**Antibody Fv variants against a ModE-family regulator**

The target is a putative transcriptional regulator of the ModE family from Desulfonatronovibrionaceae, and the sequence shown may be only one of its domains. The binder is an antibody Fv, with a heavy chain (HC) and a light chain (LC). Residues are numbered sequentially along each chain as shown. All structures and binding outcomes here are computed predictions, and none has been measured.

Target sequence: MKSKYDVGLSVWLHTGSETIFCQGRALLLEGIEEHGSLRQAAKSLGMSYRAAWGKLKKTQDILGIDLVVLSGEQPRRYELTSRAREILNAFNSWRNRMKTIAGKEARELQELFKGAGPEK

Starting design: VH: QVQLQQSGAELAKPGASVNLSCKASGYDVEYHEMHWVKQRPGQGLEWIGYIDFFMGYTSYNQQFKDKATLTADKSSSTAYMQLSRLTYEDSSVYYCARMYFGEYTNDSYLDVWGTGTTVTVSS VL: DVLMTQIPLSLPVSLGDQASISCRSSQNLVDSKGDNDLEWYLQKPGQSPKLLIYKASNRASGVPDRFSGSGSGTDFTLKISRVEAEDLGVYYCFQDHQDISTFGSGTKLEIK

Here is the predicted structure of the unmutated complex.
């Protein structure tokens, strides 16, 4: 059953003021897998190359792991490491489950807004 | 001061290979790309390809994919291009140029160019 | 590959004239943010190329305001409002839309 009002949700992991992993970094990793190119992944997301590089390196430095590797034979492509794929899948699964829960928990609030639109 | 210093002129015979270098100074190479450009005497510019200094990702013009091989060494801030199986048509000036990327913008452009390396192929 | 066509190939002018150089791309150069991945470079005789314009219309640092770029998508124009002797040389448009870049054929700006 489709509600008039949808639920939005933003989740991320952090340590202190440092973001470890968020939807933006998940989208960057997905773009790298799709394009095989950090430049093209960044462009597809409207993200500067230096910002994309910085985000990738920050997560790698905090976690002490590599997220991408350059592999294959001419042309070589950036690919996700198995560790990066595990992290990406776990984050997407977590976010999706939390979004479902948030949607269920919002039903009462959404019902209160039925019939209370801004227009008349 | 950002500078790109290219290696000296090369004289080679048909069928040989040459290695060109482009040493960067005055900036952190990891945040930028190095592009290579060919110019035959009296002719226009031909884009060859680029390499990044992160892990050495390369992209090539299809016409050069079997002619040019790009490599980079972060520790010496130097990009290299090998030209293989040389023919008379490879006689040209070869430029390296930095693709600058803005810190907080999506701006990118070839802002600093080397002075070029002349390669002459003759028997 | 993206083809870049420049017109004219040679543009003779008198000093003080206006000059207009056209560049056409075989593919749309607008990125996901609405910016055009099109640049203009000038190569003066005996010199390496130098950046003039990026993102179709932005002048690089130190480029005089008599240079202006315009256009979007597939059609682009570089204009010089009053040609000076230091402007002589070959002008190239350059696309950097995806992982493979292309120079135009060049336009030689020369004195009549």
């Amino acid at each position: 059953m489709k509600s008039k009002y949808d639920v939005g949700l933003s989740v991320w992991l952090h340590t202190g003021s440092e973001t470890i992993f968020c939807q933006g970094r998940a989208l960057l990793l997905e773009g790298i897998e799709e394009h095989g190119s950090l430049r093209q992944a960044a462009k597809s997301l409207g993200m500067s190359y230096r910002a994309a590089w910085g985000k990738l390196k920050k997560t790698q430095d905090i976690l002490g792991i590599d997220l991408v590797v350059l592999s294959g034979e001419q042309p070589r492509r950036y690919e996700l490491t198995s560790r990066a794929r595990e992290i990406l899948n776990a984050f997407n699964s977590w976010r999706n489950r939390m979004k479902t829960i948030a949607g269920k928990e919002a039903r009462e609030l959404q019902e209160l807004f039925k019939g209370a639109g801004p227009e008349k | 001061q950002v500078q790109l210093q290219q290696s000296g002129a090369e004289l080679a015979k048909p069928g040989a290979s040459v290695n060109l270098s482009c040493k960067a100074s005055g900036y952190d190479v990891e945040y930028h790309e190095m592009h290579w450009v060919k110019q035959r005497p009296g002719q226009g510019l031909e884009w060859i390809g680029y390499i990044d200094f992160f892990m050495g990702y390369t992209s090539y013009n299809q016409q050069f994919k079997d002619k040019a091989t790009l490599t980079a060494d972060k520790s010496s801030s130097t990009a290299y291009m090998q030209l293989s199986r040389l023919t008379y048509e490879d006689s040209s000036v070869y430029y390296c140029a930095r693709m600058y990327f803005g810190e907080y913008t999506n701006d990118s452009y070839l802002d600093v160019w080397g002075t070029g390396t002349t390669v002459t192929v003759s028997s | 590959d993206v083809l870049m066509t420049q017109i004219p190939l040679s543009l003779p002018v008198s000093l003080g004239d206006q000059a207009s150089i056209s560049c056409r791309s075989s593919q749309n150069l607008v990125d996901s943010k609405g910016d055009n991945d099109l640049e203009w470079y000038l190569q003066k005789p005996g010199q390496s190329p130098k950046l003039l314009i990026y993102k179709a219309s932005n002048r690089a640092s130190g480029v005089p305001d008599r240079f202006s770029g315009s256009g979007s998508g597939t059609d682009f124009t570089l204009k010089i409002s009053r040609v000076e002797a230091e402007d002589l040389g070959v002008y190239y448009c350059f696309q950097d839309h995806q992982d493979i870049s292309t120079f135009g054929s060049g336009t030689k700006l020369e004195i009549k």

In the starting model, the heavy chain provides most of the contact. HC Phe54, Met55 and Tyr57, in CDR-H2, lie over a largely greasy target surface that includes Val68, Leu70 and Tyr78. Around it the target is rich in positive charge: HC Glu33 forms a salt bridge with target Arg39, HC Glu103 with Arg50, LC Asp37 with Lys43 and LC Asp96 with Arg39. HC Glu30 and Tyr31 pack against target Trp53. This design is the first current lead, and each mutant below is compared with the lead of its moment.

1. The first mutant combines two CDR-H2 swaps, HC Gly56Val and Tyr57Phe. It is predicted to bind far worse, so the current lead stands. Phe57 keeps the packing of Tyr57 on target Ser37, Leu70 and Tyr78, and position 56 only grazes Leu70 and Tyr78 before and after. The losses are next door: HC Phe54 no longer packs on Val68 or Tyr78, and the backbone of HC Met55 gives up its hydrogen bond to Tyr78. Those losses may explain the drop, but the model cannot say which swap causes them.

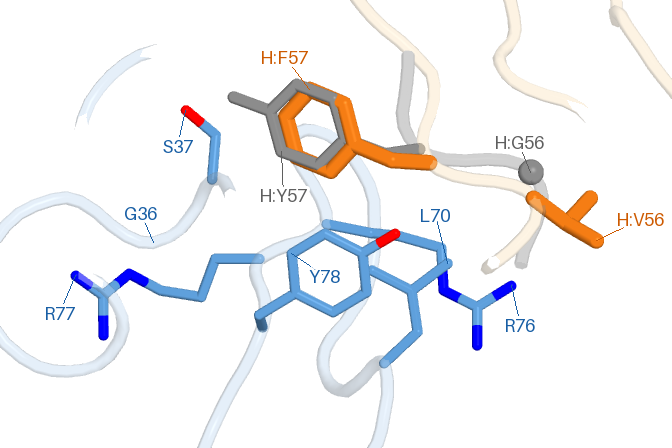
Close-up of HC Tyr57Phe and Gly56Val with target Gly36, Ser37, Leu70, Arg76, Arg77 and Tyr78; the old side chains are gray, the new ones orange and the target residues blue. Throughout, dashed lines are the polar contacts of just the one model drawn; a bond that most other predictions lack is treated as absent in the text.

2. The next mutant carries one CDR-H2 swap, HC Met55Ile. It ranks higher and becomes the current lead. Met55 packs on target Val68, Val69, Leu70 and Tyr78, with a backbone hydrogen bond to Tyr78; Ile55 keeps only the packing on Leu70 and Tyr78, while neighboring HC Tyr57 adds Arg77. The contact list alone does not explain the gain. One possible reason is that isoleucine, greasy but less flexible than methionine, pays less to settle on this surface.

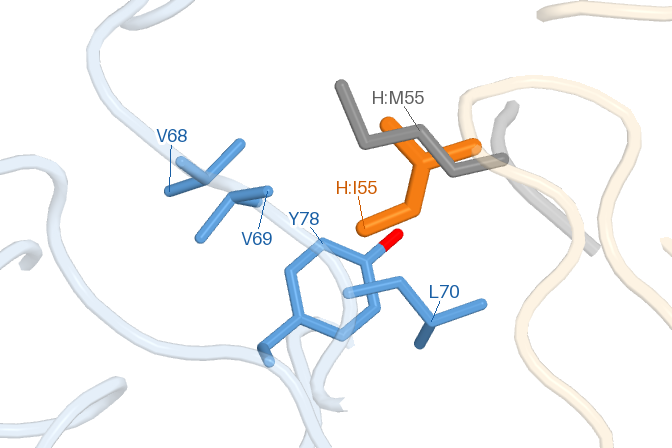
Close-up of HC Met55Ile with target Val68, Val69, Leu70 and Tyr78.

3. Here HC Ile55Thr, in CDR-H2, is paired with Glu103Met, in CDR-H3. The double mutant is predicted to be strongly deleterious, and the current lead is kept. In that lead, Ile55 packs on target Leu70 and Tyr78, and Glu103 on Arg50. The mutant's modelled placement is too uncertain for its contacts to be read. The swaps put a more polar side chain against a greasy patch and remove a negative charge beside an arginine; either could plausibly hurt, and the pair cannot be separated.

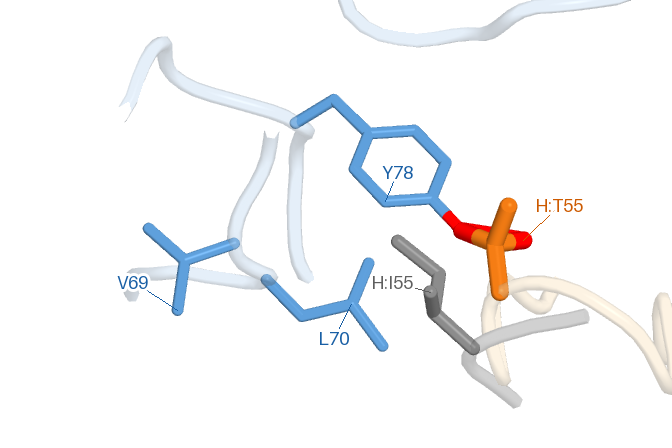
Close-up of HC Ile55Thr with target Val69, Leu70 and Tyr78.

4. Three swaps come together in this mutant: HC Glu33Asp in CDR-H1, Tyr57Phe in CDR-H2 and Gly102Ile in CDR-H3. It ranks lower, and the current lead is unchanged. Glu33 forms a salt bridge with target Arg39, whereas Asp33 merely brushes Tyr49. Phe57 retains Ser37, Leu70 and Tyr78 but drops Arg77, and Ile102 adds only light contact with Ser48 and Arg50. The shorter acid's lost salt bridge is a likely contributor, though not an isolated one.

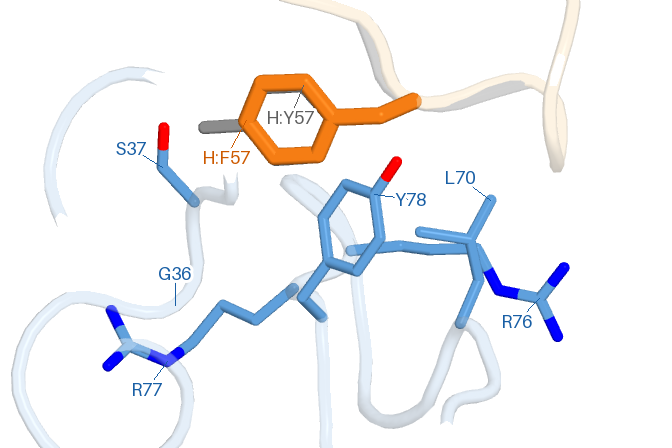
Close-up of HC Tyr57Phe with target Gly36, Ser37, Leu70, Arg76, Arg77 and Tyr78.

5. A single CDR-H3 swap, HC Tyr100Phe, is predicted to be neutral, and it is not carried forward. Neither the tyrosine nor the phenylalanine makes a steady contact with the target. Removing a hydroxyl that has no partner there would be expected to change little.

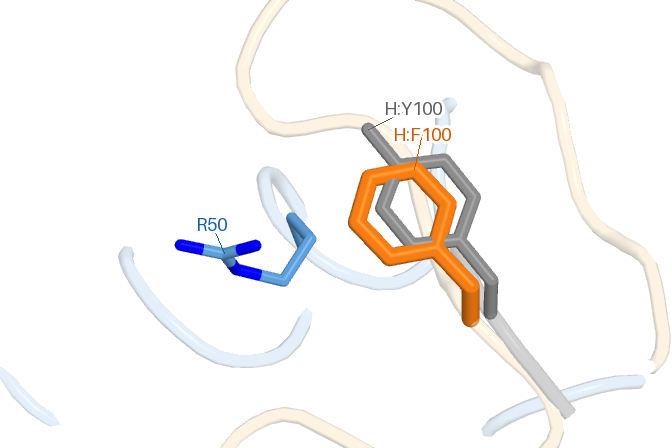
Close-up of HC Tyr100Phe with target Arg50.

6. HC Tyr57Asn is tested alone, and it is predicted to bind far worse; the current lead remains. Tyr57 packs on target Ser37, Leu70, Arg77 and Tyr78, while the asparagine mutant has no reliably modelled placement to compare. Asparagine is probably too small to cover the surface that the tyrosine fills. With no other swap present, the predicted loss belongs to this one.

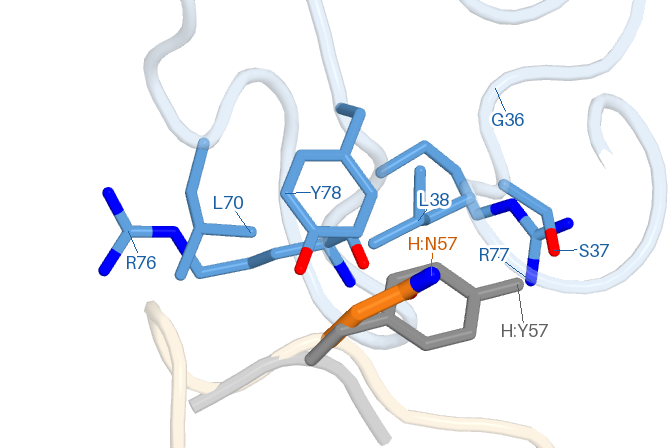
Close-up of HC Tyr57Asn with target Gly36, Ser37, Leu38, Leu70, Arg76, Arg77 and Tyr78.

7. This mutant joins HC Tyr50Glu, in CDR-H2, to LC Asp99His, in CDR-L3. It comes out neutral, and the current lead stays as it is. Tyr50 only grazes target Ser37 and Arg39, whereas Glu50 forms a salt bridge with Arg39. LC Asp99 gives up a hydrogen bond to Ser37 and packing on Gln40; His99 instead bonds to the backbone of target His35 and packs on Arg77. Elsewhere, HC Phe54 loses Val68, Tyr57 loses Leu70 and Phe101 loses Arg50. The new charge pairing may simply be offset by these losses.

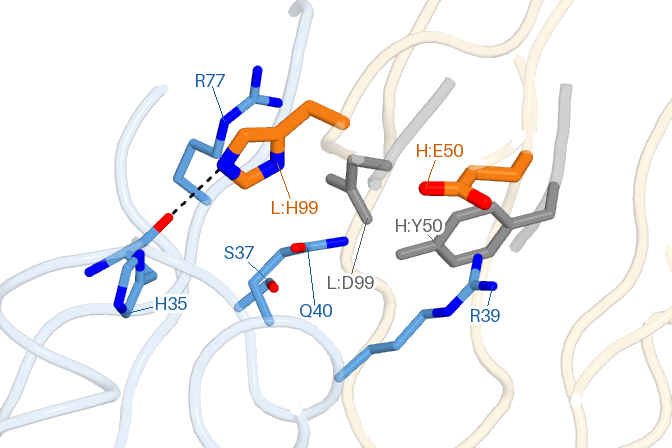
Close-up of LC Asp99His and HC Tyr50Glu with target His35, Ser37, Arg39, Gln40 and Arg77.

8. HC Tyr31His, in CDR-H1, and Tyr57Gln, in CDR-H2, are swapped together. The mutant is predicted to be beneficial and becomes the current lead. His31 keeps the packing on target Arg50 and Trp53 and adds a hydrogen bond to Arg50. Gln57 still packs on Ser37, Arg77 and Tyr78 but leaves Leu70. HC Thr58 also gains hydrogen bonds to the backbone of Arg76. Glutamine is longer than asparagine, which may be why it can still cover part of this surface, but the gain belongs to the pair.

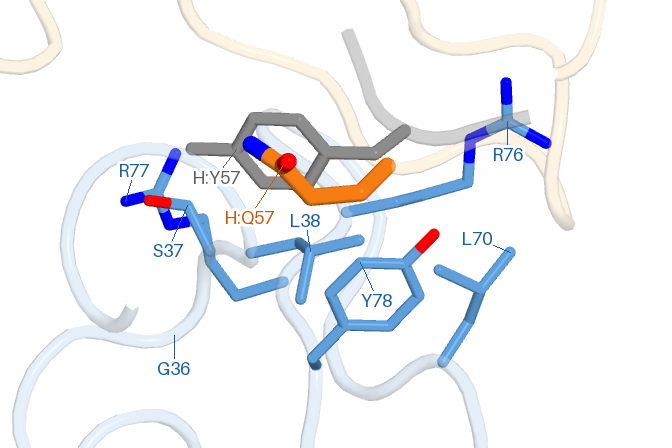
Close-up of HC Tyr57Gln with target Gly36, Ser37, Leu38, Leu70, Arg76, Arg77 and Tyr78.

9. Three swaps follow: HC Asp52Glu and Gln57Tyr in CDR-H2, and Asn106Thr in CDR-H3. The mutant ranks higher and takes over as the current lead. Asp52 hydrogen-bonds to target Tyr78; Glu52 bonds to both Tyr49 and Tyr78, plausibly because its side chain is longer. The restored Tyr57 regains Leu70 and leaves Arg77. Thr106 exchanges a hydrogen bond to the backbone of Ser48 for packing on Met47. HC His31 loses its bond to Arg50, so that bond is not essential to the improvement. The share of each swap is unknown.

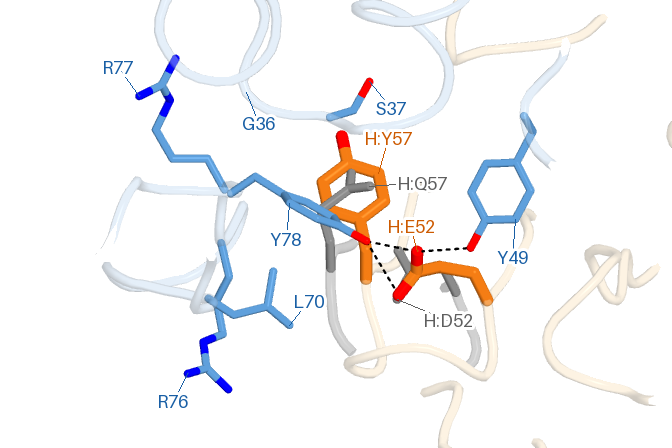
Close-up of HC Gln57Tyr and Asp52Glu with target Gly36, Ser37, Tyr49, Leu70, Arg76, Arg77 and Tyr78.

10. HC Gly56Arg, a lone CDR-H2 swap, is predicted to be neutral, leaving the current lead in place. Both glycine and arginine touch target Leu70 only lightly. The hydrogen bond from HC His31 to Arg50 returns, without a matching predicted gain. The long, charged side chain apparently finds no useful partner here.

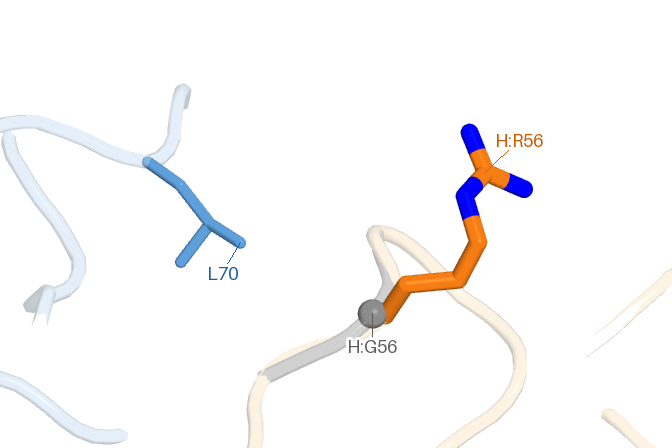
Close-up of HC Gly56Arg with target Leu70.

11. HC Phe54Leu, in CDR-H2, is combined with Phe101Tyr, in CDR-H3. This mutant is predicted to bind worse, and the current lead holds. Phe54 packs on target Leu38, Trp53, Val68 and Tyr78; Leu54 keeps Trp53, picks up Lys57 and loses the rest. Tyr101 trades Arg39 for Arg50, but the salt bridge between HC Glu103 and Arg50 disappears. Leucine's smaller, non-aromatic side chain may cover the greasy patch less well, although the second swap clouds the verdict.

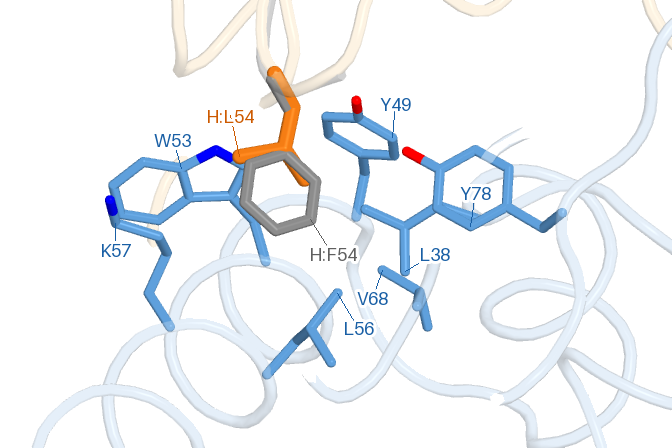
Close-up of HC Phe54Leu with target Leu38, Tyr49, Trp53, Leu56, Lys57, Val68 and Tyr78.

12. The swaps HC His32Gln, in CDR-H1, and Phe101Trp, in CDR-H3, give a mutant that is predicted to be neutral, so neither is adopted. Position 32 stays at the margin, grazing target Tyr49 and now Arg50. Trp101 keeps the packing of Phe101 on Arg39 and Tyr49 and extends it to Lys43 and Ser48. The larger aromatic ring reaches more of the target, yet the contacts do not show why this brings no predicted benefit.

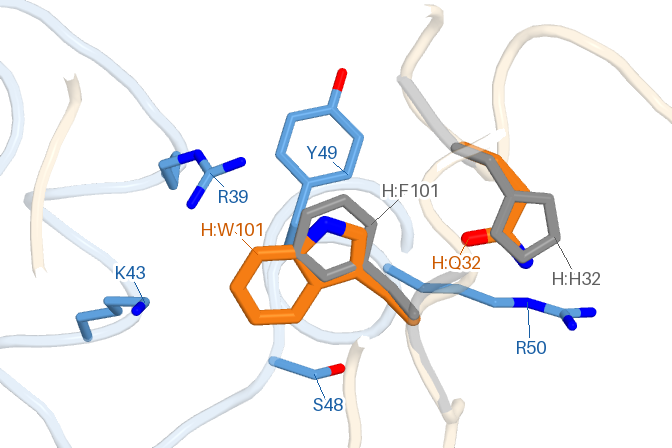
Close-up of HC Phe101Trp and His32Gln with target Arg39, Lys43, Ser48, Tyr49 and Arg50.

13. Two CDR-H2 swaps, HC Ile55Phe and Tyr57Arg, produce a mutant predicted to bind far worse, and the current lead persists. Ile55 packs on target Val69, Leu70 and Tyr78; Phe55 packs on Val68 and Tyr78 instead. Arg57 retains the packing of Tyr57 and adds hydrogen bonds to the backbone of Gly36 and Arg76. Meanwhile, HC Glu52 loses Tyr49 and Phe54 loses Leu38. Phenylalanine may be too bulky for the place isoleucine occupies, but the arginine could share the blame.

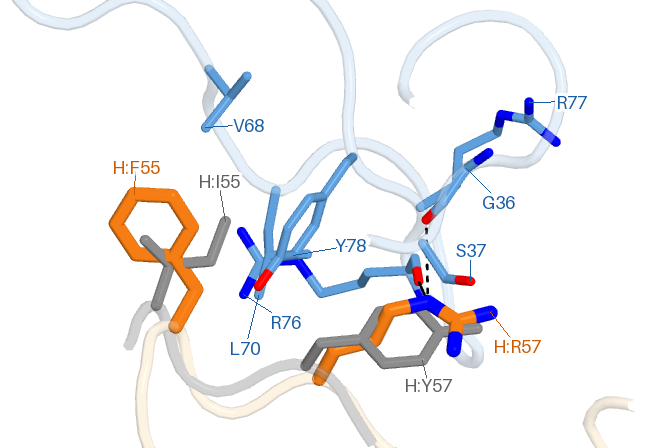
Close-up of HC Tyr57Arg and Ile55Phe with target Gly36, Ser37, Val68, Leu70, Arg76, Arg77 and Tyr78.

14. This mutant brings together HC Glu30Gln in CDR-H1 with Tyr50Ile and Tyr57Arg in CDR-H2. It ranks lower and does not displace the current lead. Gln30 packs on target Trp53 just as Glu30 does, while Ile50 loses the light touch of Tyr50 on Arg39. Arg57 again packs well and bonds to the backbone of Gly36 and Arg76. However, HC His35 loses Arg39, Glu52 loses Tyr49 and Phe54 loses Leu38. Placing a positive charge near target Arg76 and Arg77 may be unfavorable, though three swaps are mixed here.

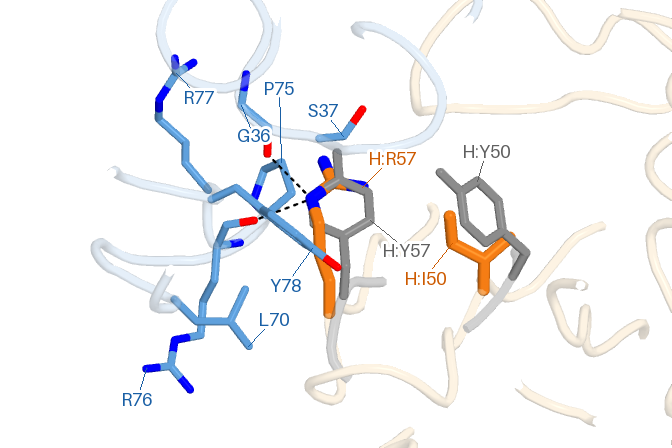
Close-up of HC Tyr57Arg and Tyr50Ile with target Gly36, Ser37, Leu70, Pro75, Arg76, Arg77 and Tyr78.

The best design overall is therefore the mutant of paragraph 9. It differs from the start by HC Tyr31His, Asp52Glu, Met55Ile and Asn106Thr, and it is predicted to bind far better than the start.

Final design: VH: QVQLQQSGAELAKPGASVNLSCKASGYDVEHHEMHWVKQRPGQGLEWIGYIEFFIGYTSYNQQFKDKATLTADKSSSTAYMQLSRLTYEDSSVYYCARMYFGEYTTDSYLDVWGTGTTVTVSS VL: DVLMTQIPLSLPVSLGDQASISCRSSQNLVDSKGDNDLEWYLQKPGQSPKLLIYKASNRASGVPDRFSGSGSGTDFTLKISRVEAEDLGVYYCFQDHQDISTFGSGTKLEIK

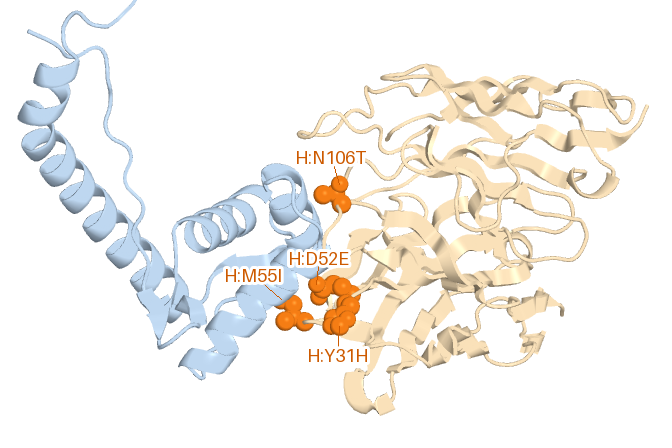
The whole final complex, with the target pale blue, the binder pale orange and the side chains that differ from the start shown as orange spheres.

What the predictions favor is a greasy CDR-H2 center framed by acids. At HC position 55, isoleucine is the best-supported choice: it improves on methionine by itself, while threonine and phenylalanine appear only in mutants that fall far behind. Position 57 needs a side chain with reach. Tyrosine serves well and glutamine is tolerated in one improved mutant, but asparagine alone is strongly deleterious; phenylalanine and arginine appear only in losing combinations. Phenylalanine at 54 covers target Leu38, Trp53, Val68 and Tyr78, and leucine looks like a poorer substitute, with some doubt.

Around that center, the target's arginines and lysine suit acidic partners: HC Glu33 and Glu103, and LC Asp37 and Asp96. Shortening Glu33 or neutralizing Glu103 is best avoided, although neither was tested alone. HC Glu52, which reaches target Tyr49 and Tyr78, His31 and Thr106 all belong to improved combinations, so their separate worth is unproven. HC positions 56 and 100 offer little to gain from the swaps tried alone, arginine and phenylalanine respectively. An added contact is no guarantee either: tryptophan at 101 and a salt bridge from Glu50 both come in mutants predicted to be merely neutral.